The binder covered a patch of orotate phosphoribosyltransferase, from a bacterium of the Terrabacteria group, made up of the N-terminal tail, parts of two helices and the neighbouring loops and strands. This surface mixed charged side chains, hydrophobic ones and exposed backbone.

Target sequence: METSVRLDDQAILQILKDTGAIRHGHFVLTSGRHSDTYVQCARVMESPRTTVDLAREAALRLPEDVRSSVDLVISPAVGGITFGFAMGYVLGVDFIFAERQAGVMTLRRSFEIPQEANVLVCEDVVTTGGSVKEVCDLVEDAGATVAGVVSIIDRKTDRKFDAPFFPLLGLEVASWTPEECELCAKGGKAESLGSRKLAK

Starting binder, a nanobody: QVQLQESGGGLVQAGGSLRLSCAASGSLSRLNRMGWYRQAPGKQRELVAHSYIDGLLYYADSVKGRFTISRDNAKNTVYLQMNSLKPEDTAVYYCNALRRIRLGGRVDYWGQGTQVTVSS

Residues are numbered sequentially along each chain, not by an antibody scheme, and mutations always refer to the binder. All structures and binding outcomes here were predicted by computer, and none was measured in an experiment.

## Step 1: Y52M+D54G+R100T

In CDR2, Tyr52 hydrogen-bonded to target Glu64 and lay against target Arg67, while Asp54 rested on target Val90. In CDR3, Arg100 bonded to the target's Val70 backbone, formed a salt bridge with its Asp71 and touched its Val93.

The binder with Y52M+D54G+R100T was predicted to bind far less avidly than the running best, still the starting design. No reliable placement emerged, perhaps because both loops lost polar anchors at once.

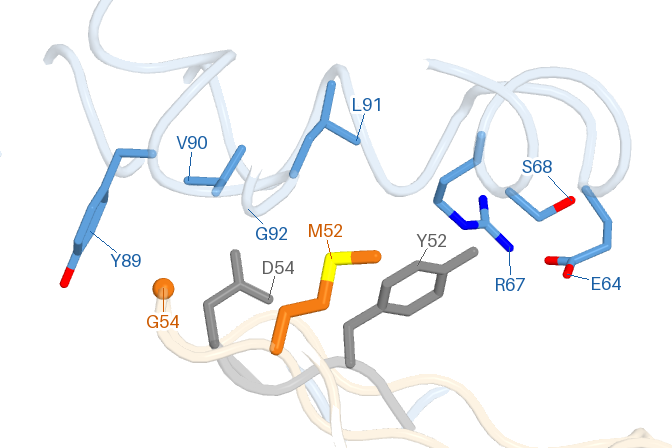
Y52M and D54G near target Glu64, Arg67 and Val90, with old side chains gray, new ones orange and target residues blue. Here and below, any dashes link polar atoms that lie close in one sampled model; the text counts only contacts that most of the models share.

## Step 2: Y58K+R106N

Tyr58 in CDR2 leaned on target Glu64, and Arg106 in CDR3 paired with target Asp71.

Grafting Y58K+R106N onto the running best greatly loosened its predicted grip. The binding geometry became uncertain. Asparagine cannot form a salt bridge, and lysine may have been repelled by the target's nearby Arg67.

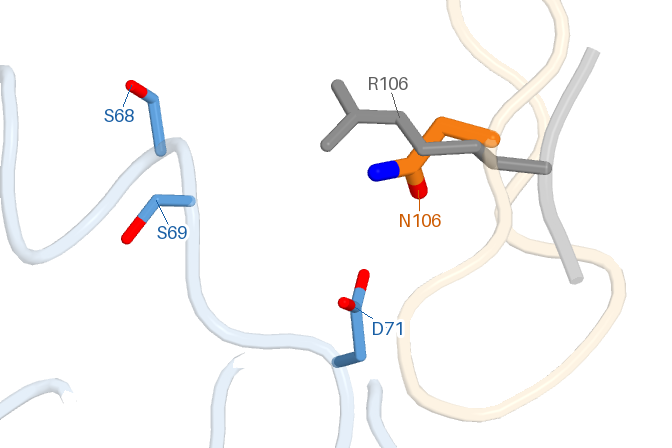
R106N laid onto the earlier design's pose, near target Ser68, Ser69 and Asp71.

## Step 3: H50N+Y58L

His50 in CDR2 hydrogen-bonded to target Glu64, the residue that Tyr58 also touched.

The modelled interface after H50N+Y58L was plausibly much less stable. The binder found no convincing position, possibly because two smaller side chains left that part of the helix poorly covered.

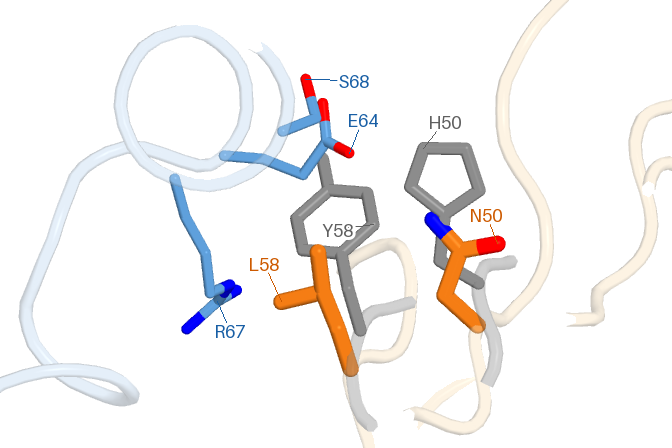
H50N and Y58L beside target Glu64, Arg67 and Ser68.

## Step 4: D54G+L57I

Asp54 sat against the target's hydrophobic Val90, and Leu57 in CDR2 against Glu2 of the target's tail.

The D54G+L57I variant was predicted to engage the target more strongly, and became the running best. Gly54 only grazed target Tyr89, while Ile57 kept the Glu2 contact and added a backbone hydrogen bond to target Ser4. Binder Leu47, Tyr52 and Tyr58 gained packing on target Glu64, Leu91 and Arg67, respectively. His50 and Tyr52 lost their bonds to Glu64, and Arg100 left Val93. Removing a charge from a greasy spot may have let CDR2 settle, though either mutation could have been responsible.

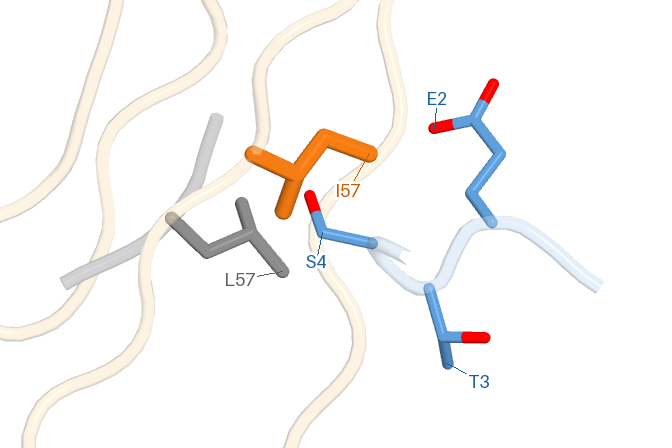
L57I alongside target Glu2, Thr3 and Ser4.

## Step 5: N32Y+Y59K+R100N

Asn32 in CDR1, Tyr59 in CDR2 and Arg100 hydrogen-bonded to the target backbone at Gly92, Glu2 and Val70, respectively. Arg100 also paired with target Asp71.

N32Y+Y59K+R100N was predicted to impair binding severely. No dependable complex was obtained, plausibly because attachments in all three loops were disturbed together.

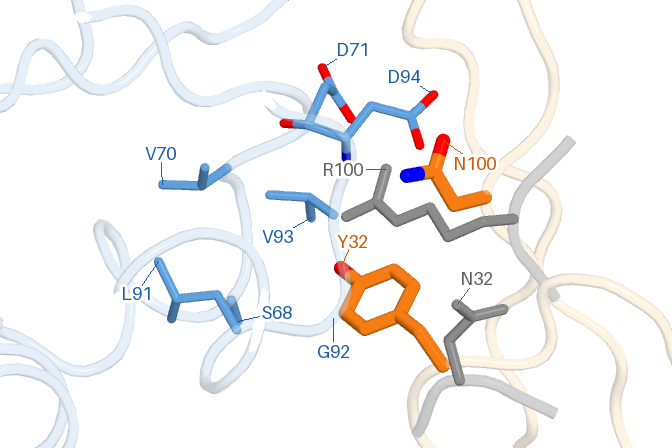
N32Y and R100N near target Val70, Asp71 and Gly92.

## Step 6: I57H+R102N

Ile57 lay on target Glu2 and bonded through its backbone to target Ser4. Arg102 in CDR3 just reached target Asp94.

The binder with I57H+R102N was expected to bind far less avidly than the running best. His57 kept both interactions and Asn102 had no lasting contact, so the contacts hardly explained a loss this large.

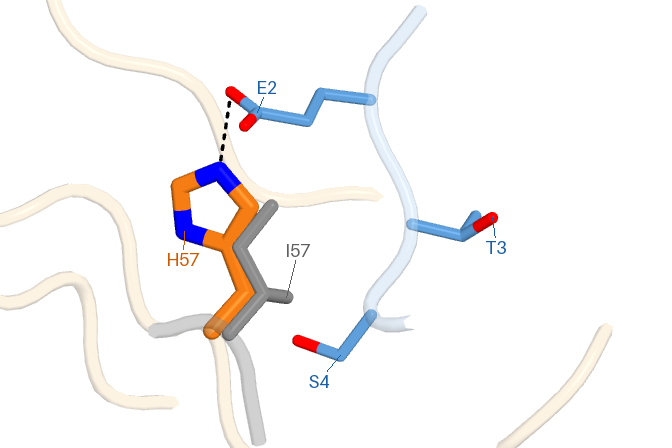
I57H beside target Glu2, Thr3 and Ser4.

## Step 7: R100A+G104F

Arg100 held the target's Val70 backbone and Asp71, while Gly104 in CDR3 brushed its Asp71, Asp94 and Pro114.

Adding R100A+G104F loosened the predicted grip. Ala100 only skimmed target Gly92, and Phe104 found no steady partner. New packing of Asn32 on Gly92 and of Arg106 on target Ser69 apparently could not replace the arginine's polar bonds.

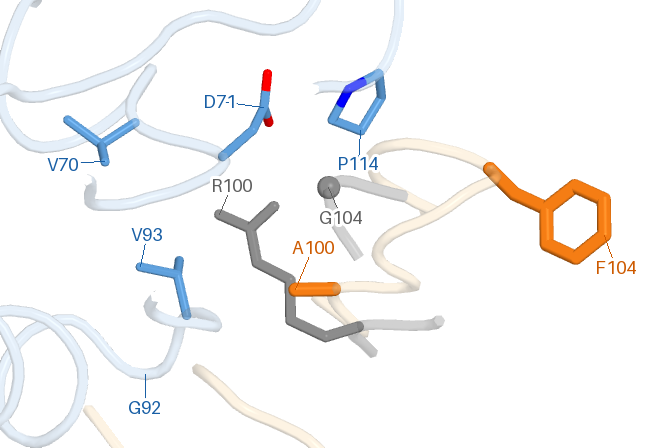
R100A and G104F near target Val70, Asp71, Gly92 and Pro114.

## Step 8: R33Y+R106K

Arg33 in CDR1 hydrogen-bonded to the backbone of target Ser68, and Arg106 paired with target Asp71.

After R33Y+R106K, the computed interface was plausibly less stable. Lys106 kept the salt bridge and bonded to the target's Ser69 backbone, and Asn32 gained a bond to its Leu91 backbone. Tyr33, however, scarcely reached Ser68, making that lost bond the likelier cause.

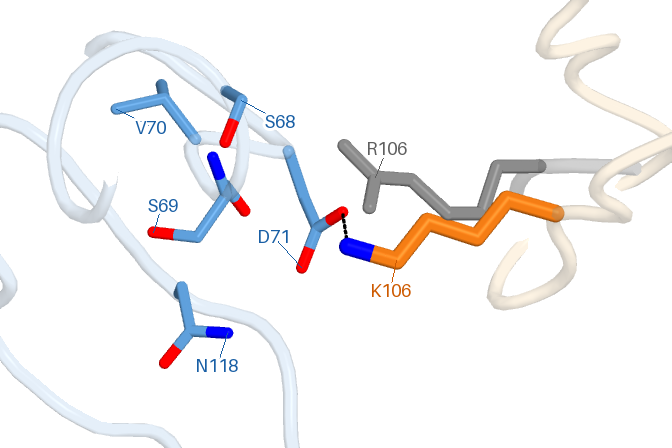
R106K near target Ser68, Ser69 and Asp71.

## Step 9: M34V

Met34 in CDR1 made no persistent contact with the target.

The M34V variant engaged the target more strongly in the prediction and became the running best. Val34 made no persistent contact either, leaving the gain unexplained by the interface. This position usually points into a nanobody's core, so valine may have changed how CDR1 was supported.

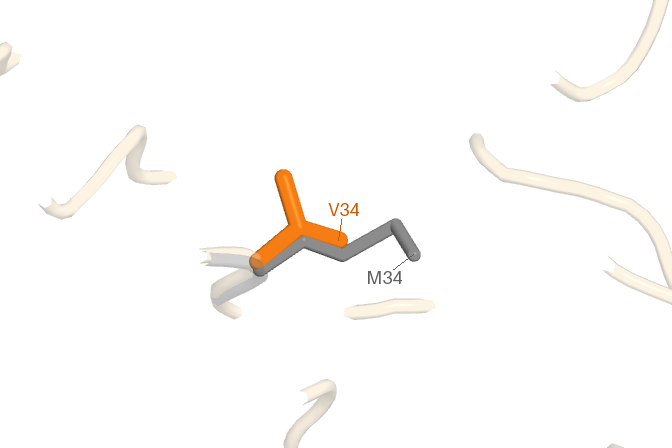
M34V, with no target residue close enough to be drawn.

## Step 10: I53L+G55A+Y59I

In CDR2, Ile53 and Gly55 lightly touched target Gly92 and Ser4, respectively, while Tyr59 bonded to the target's Glu2 backbone.

I53L+G55A+Y59I sharply reduced predicted binding. The binder could not be placed with confidence. Three changes in one short loop may have altered its shape.

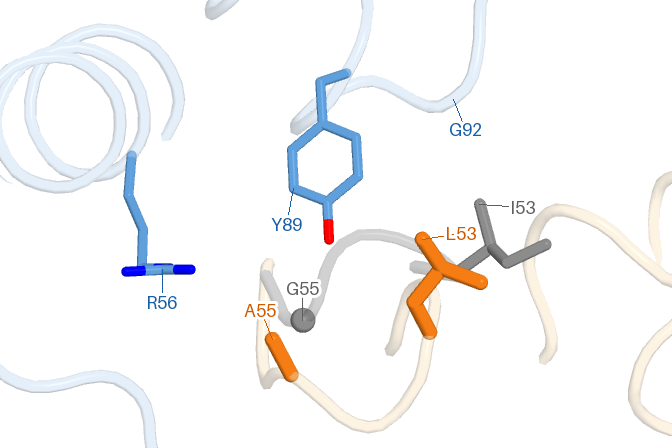
I53L and G55A laid onto the earlier design's pose, near target Arg56, Tyr89 and Gly92.

## Step 11: L56I+R100Q+G104D

Binder Leu56 in CDR2 nestled against target Arg56, Ala59 and Leu60. Arg100 engaged target Val70, Asp71 and Val93, and Gly104 grazed target Asp71 and Pro114.

With L56I+R100Q+G104D, the binder was expected to bind less avidly than the running best. Ile56 shifted to target Leu60 and Val90, Gln100 touched Asp71 and bonded to its backbone, and Asp104 had no steady contact. Binder Arg102 and Arg106 picked up target Leu72 and Ser69, while Tyr59 lost its bond. Trading a positive charge for a negative one near Asp71 probably contributed.

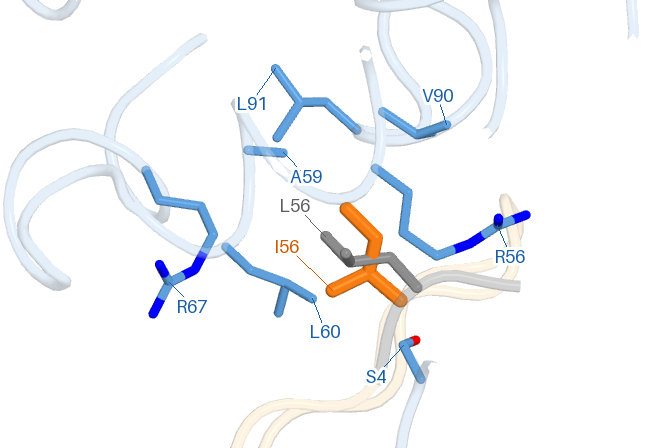
L56I among target Arg56, Ala59, Leu60 and Val90.

## Step 12: N32Q+I57K

Asn32 bonded to the backbone of target Gly92, and Ile57 ran along target Glu2 and Ser4.

Grafting on N32Q+I57K greatly weakened the modelled grip. The longer Gln32 lost the Gly92 bond, and Tyr59 lost its bond to Glu2. Lys57 kept the tail contacts and added a bond to the target's Met1 backbone, while Arg106 gained one to target Ser69. Position 32 may have needed asparagine's shorter reach, although Lys57 could have shared the blame.

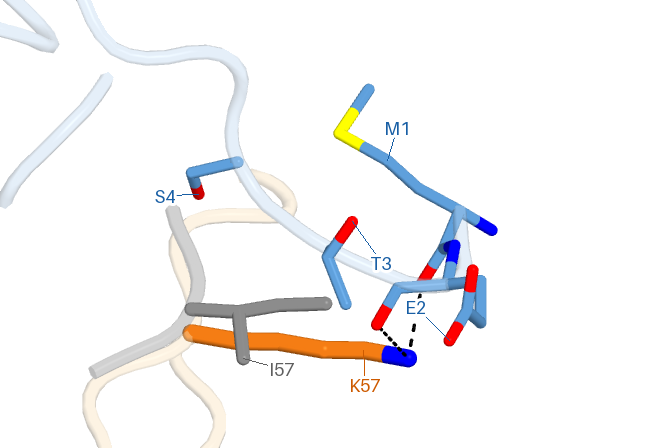
I57K beside target Met1, Glu2, Thr3 and Ser4.

## Step 13: G55N+Y58L

Gly55 brushed target Ser4, and Tyr58 spread across target Leu60, Glu64 and Arg67.

The predicted interface after G55N+Y58L was plausibly less stable. Asn55 made a backbone hydrogen bond to target Arg56, while Leu58 kept Leu60 and Arg67 but lost Glu64. Leucine may have covered less of the helix without offering a polar interaction in return.

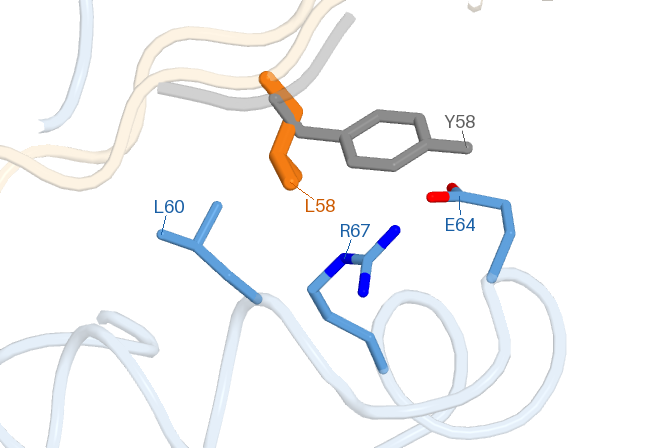
Y58L facing target Leu60, Glu64 and Arg67.

## Step 14: I53S+G55N

Ile53 and Gly55 made only glancing contact with target Gly92 and Ser4.

The I53S+G55N variant was computed to engage the target about as strongly as the running best, which was retained. Ser53 still grazed Gly92, Asn55 again bonded to target Arg56, and binder Leu56 gained target Val90. The apparent tolerance of Asn55 pointed to Y58L as the likelier problem in step 13.

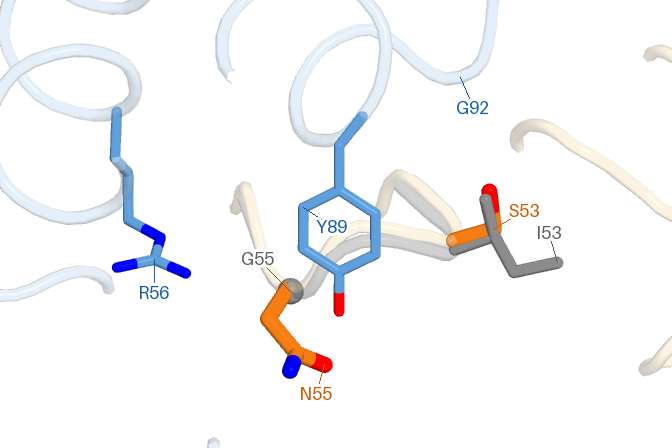
I53S and G55N near target Arg56, Tyr89 and Gly92.

## Step 15: Y59F

Tyr59 hydrogen-bonded to the backbone of target Glu2.

Y59F hardly moved predicted binding and was not carried forward. Lacking the hydroxyl, Phe59 only brushed target Glu2 and Thr3, which suggested that the bond had contributed little.

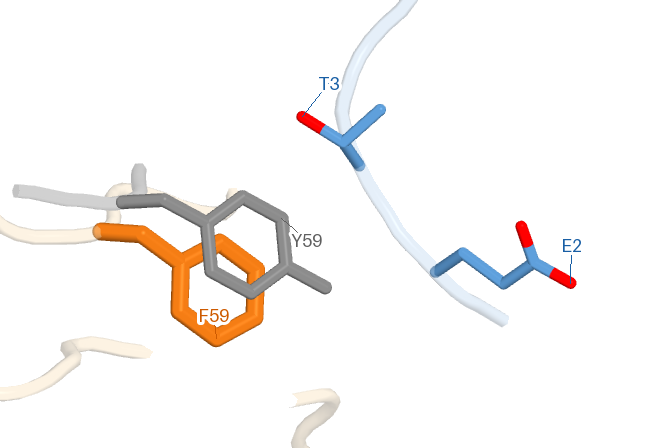
Y59F next to target Glu2 and Thr3.

## Step 16: R30S+Y58D+L98V

Arg30 in CDR1 and Leu98 in CDR3 had no lasting target contacts, whereas Tyr58 covered target Leu60, Glu64 and Arg67.

The binder with R30S+Y58D+L98V was predicted to bind more avidly and became the running best. Asp58 formed a salt bridge with Arg67, despite lying near the like-charged Glu64. That pairing may have repaid the lost packing, as leucine could not. Ser30 and Val98 made no steady contact, but could have helped indirectly.

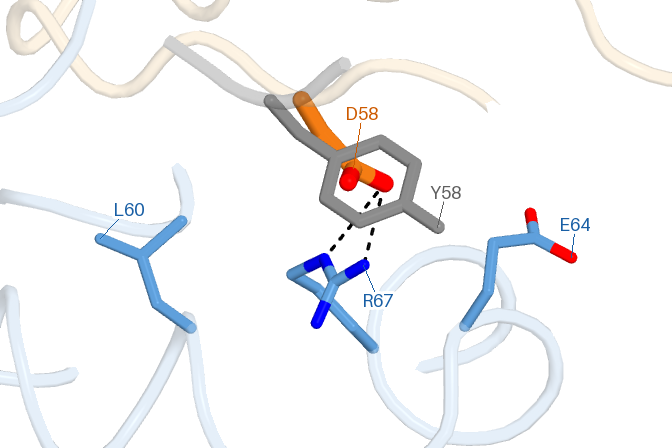
Y58D facing target Leu60, Glu64 and Arg67.

## Step 17: I57G

Ile57 packed against target Glu2 and Thr3, with its backbone bonded to target Ser4.

Introducing I57G loosened the predicted grip. Gly57 kept only the backbone bond. Binder Ser51 and Ile69 gained contacts with Glu2, but binder Thr68 lost its own, and Leu56 left target Ala59. The isoleucine side chain probably helped to seat the tail and steady the loop.

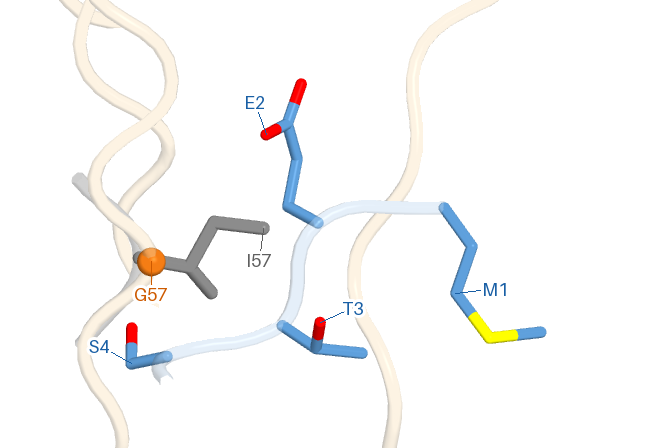
I57G beside target Met1, Glu2, Thr3 and Ser4.

## Step 18: G54D+I57L

Gly54 grazed target Tyr89, and Ile57 held the target's tail from Glu2 to Ser4.

After G54D+I57L, which restored two starting residues, the modelled interface was plausibly less stable. Asp54 pressed on Tyr89, Leu57 kept Glu2 and Ser4 but lost Thr3, and Leu56 again left target Ala59. This agreed with step 4, still without separating the two mutations.

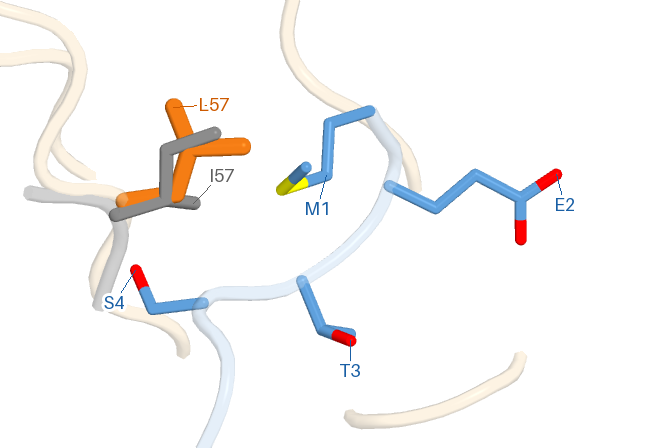
I57L beside target Met1, Glu2, Thr3 and Ser4.

## What the predictions favored

The best design came from step 16 and carried R30S+M34V+D54G+L57I+Y58D+L98V. It was predicted to bind far better than the starting design, with a confidently modelled interface.

Final sequence: QVQLQESGGGLVQAGGSLRLSCAASGSLSSLNRVGWYRQAPGKQRELVAHSYIGGLIDYADSVKGRFTISRDNAKNTVYLQMNSLKPEDTAVYYCNAVRRIRLGGRVDYWGQGTQVTVSS

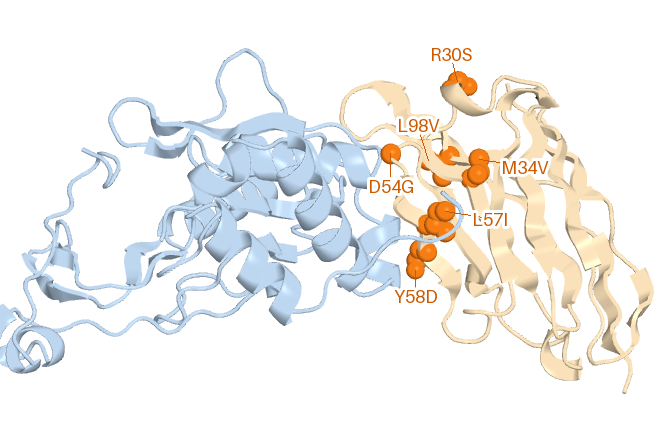
The final complex, with the target pale blue, the binder pale orange and side chains that differ from the start as orange spheres.

Along the target's tail, the predictions favored isoleucine at binder position 57, flanked by framework Thr68 and Ser70 on target Glu2. On the helices, they favored hydrophobic packing, with Leu56 on target Ala59 and Leu60, Tyr52 on target Leu91 and Leu47 on target Glu64. Glycine suited position 54, an acid at 58 complemented target Arg67, and valine helped at 34 without a steady target contact.

Exposed target backbone called for hydrogen-bond donors: Asn32 for Gly92, Arg33 and Arg106 for Ser68, and Arg100 for Val70. Arg100 also supplied the positive charge for target Asp71, while binder Leu103 held target Asp94. Positions 53 and 55 looked more forgiving, and the hydroxyl of Tyr59 dispensable.

The predictions argued against glycine at 57 and against restoring Asp54 with Leu57. Every variant that replaced Asn32, Arg33, Arg100 or Arg106, or put leucine or lysine at 58, also fared worse, so those changes seemed best avoided, although none was tested alone.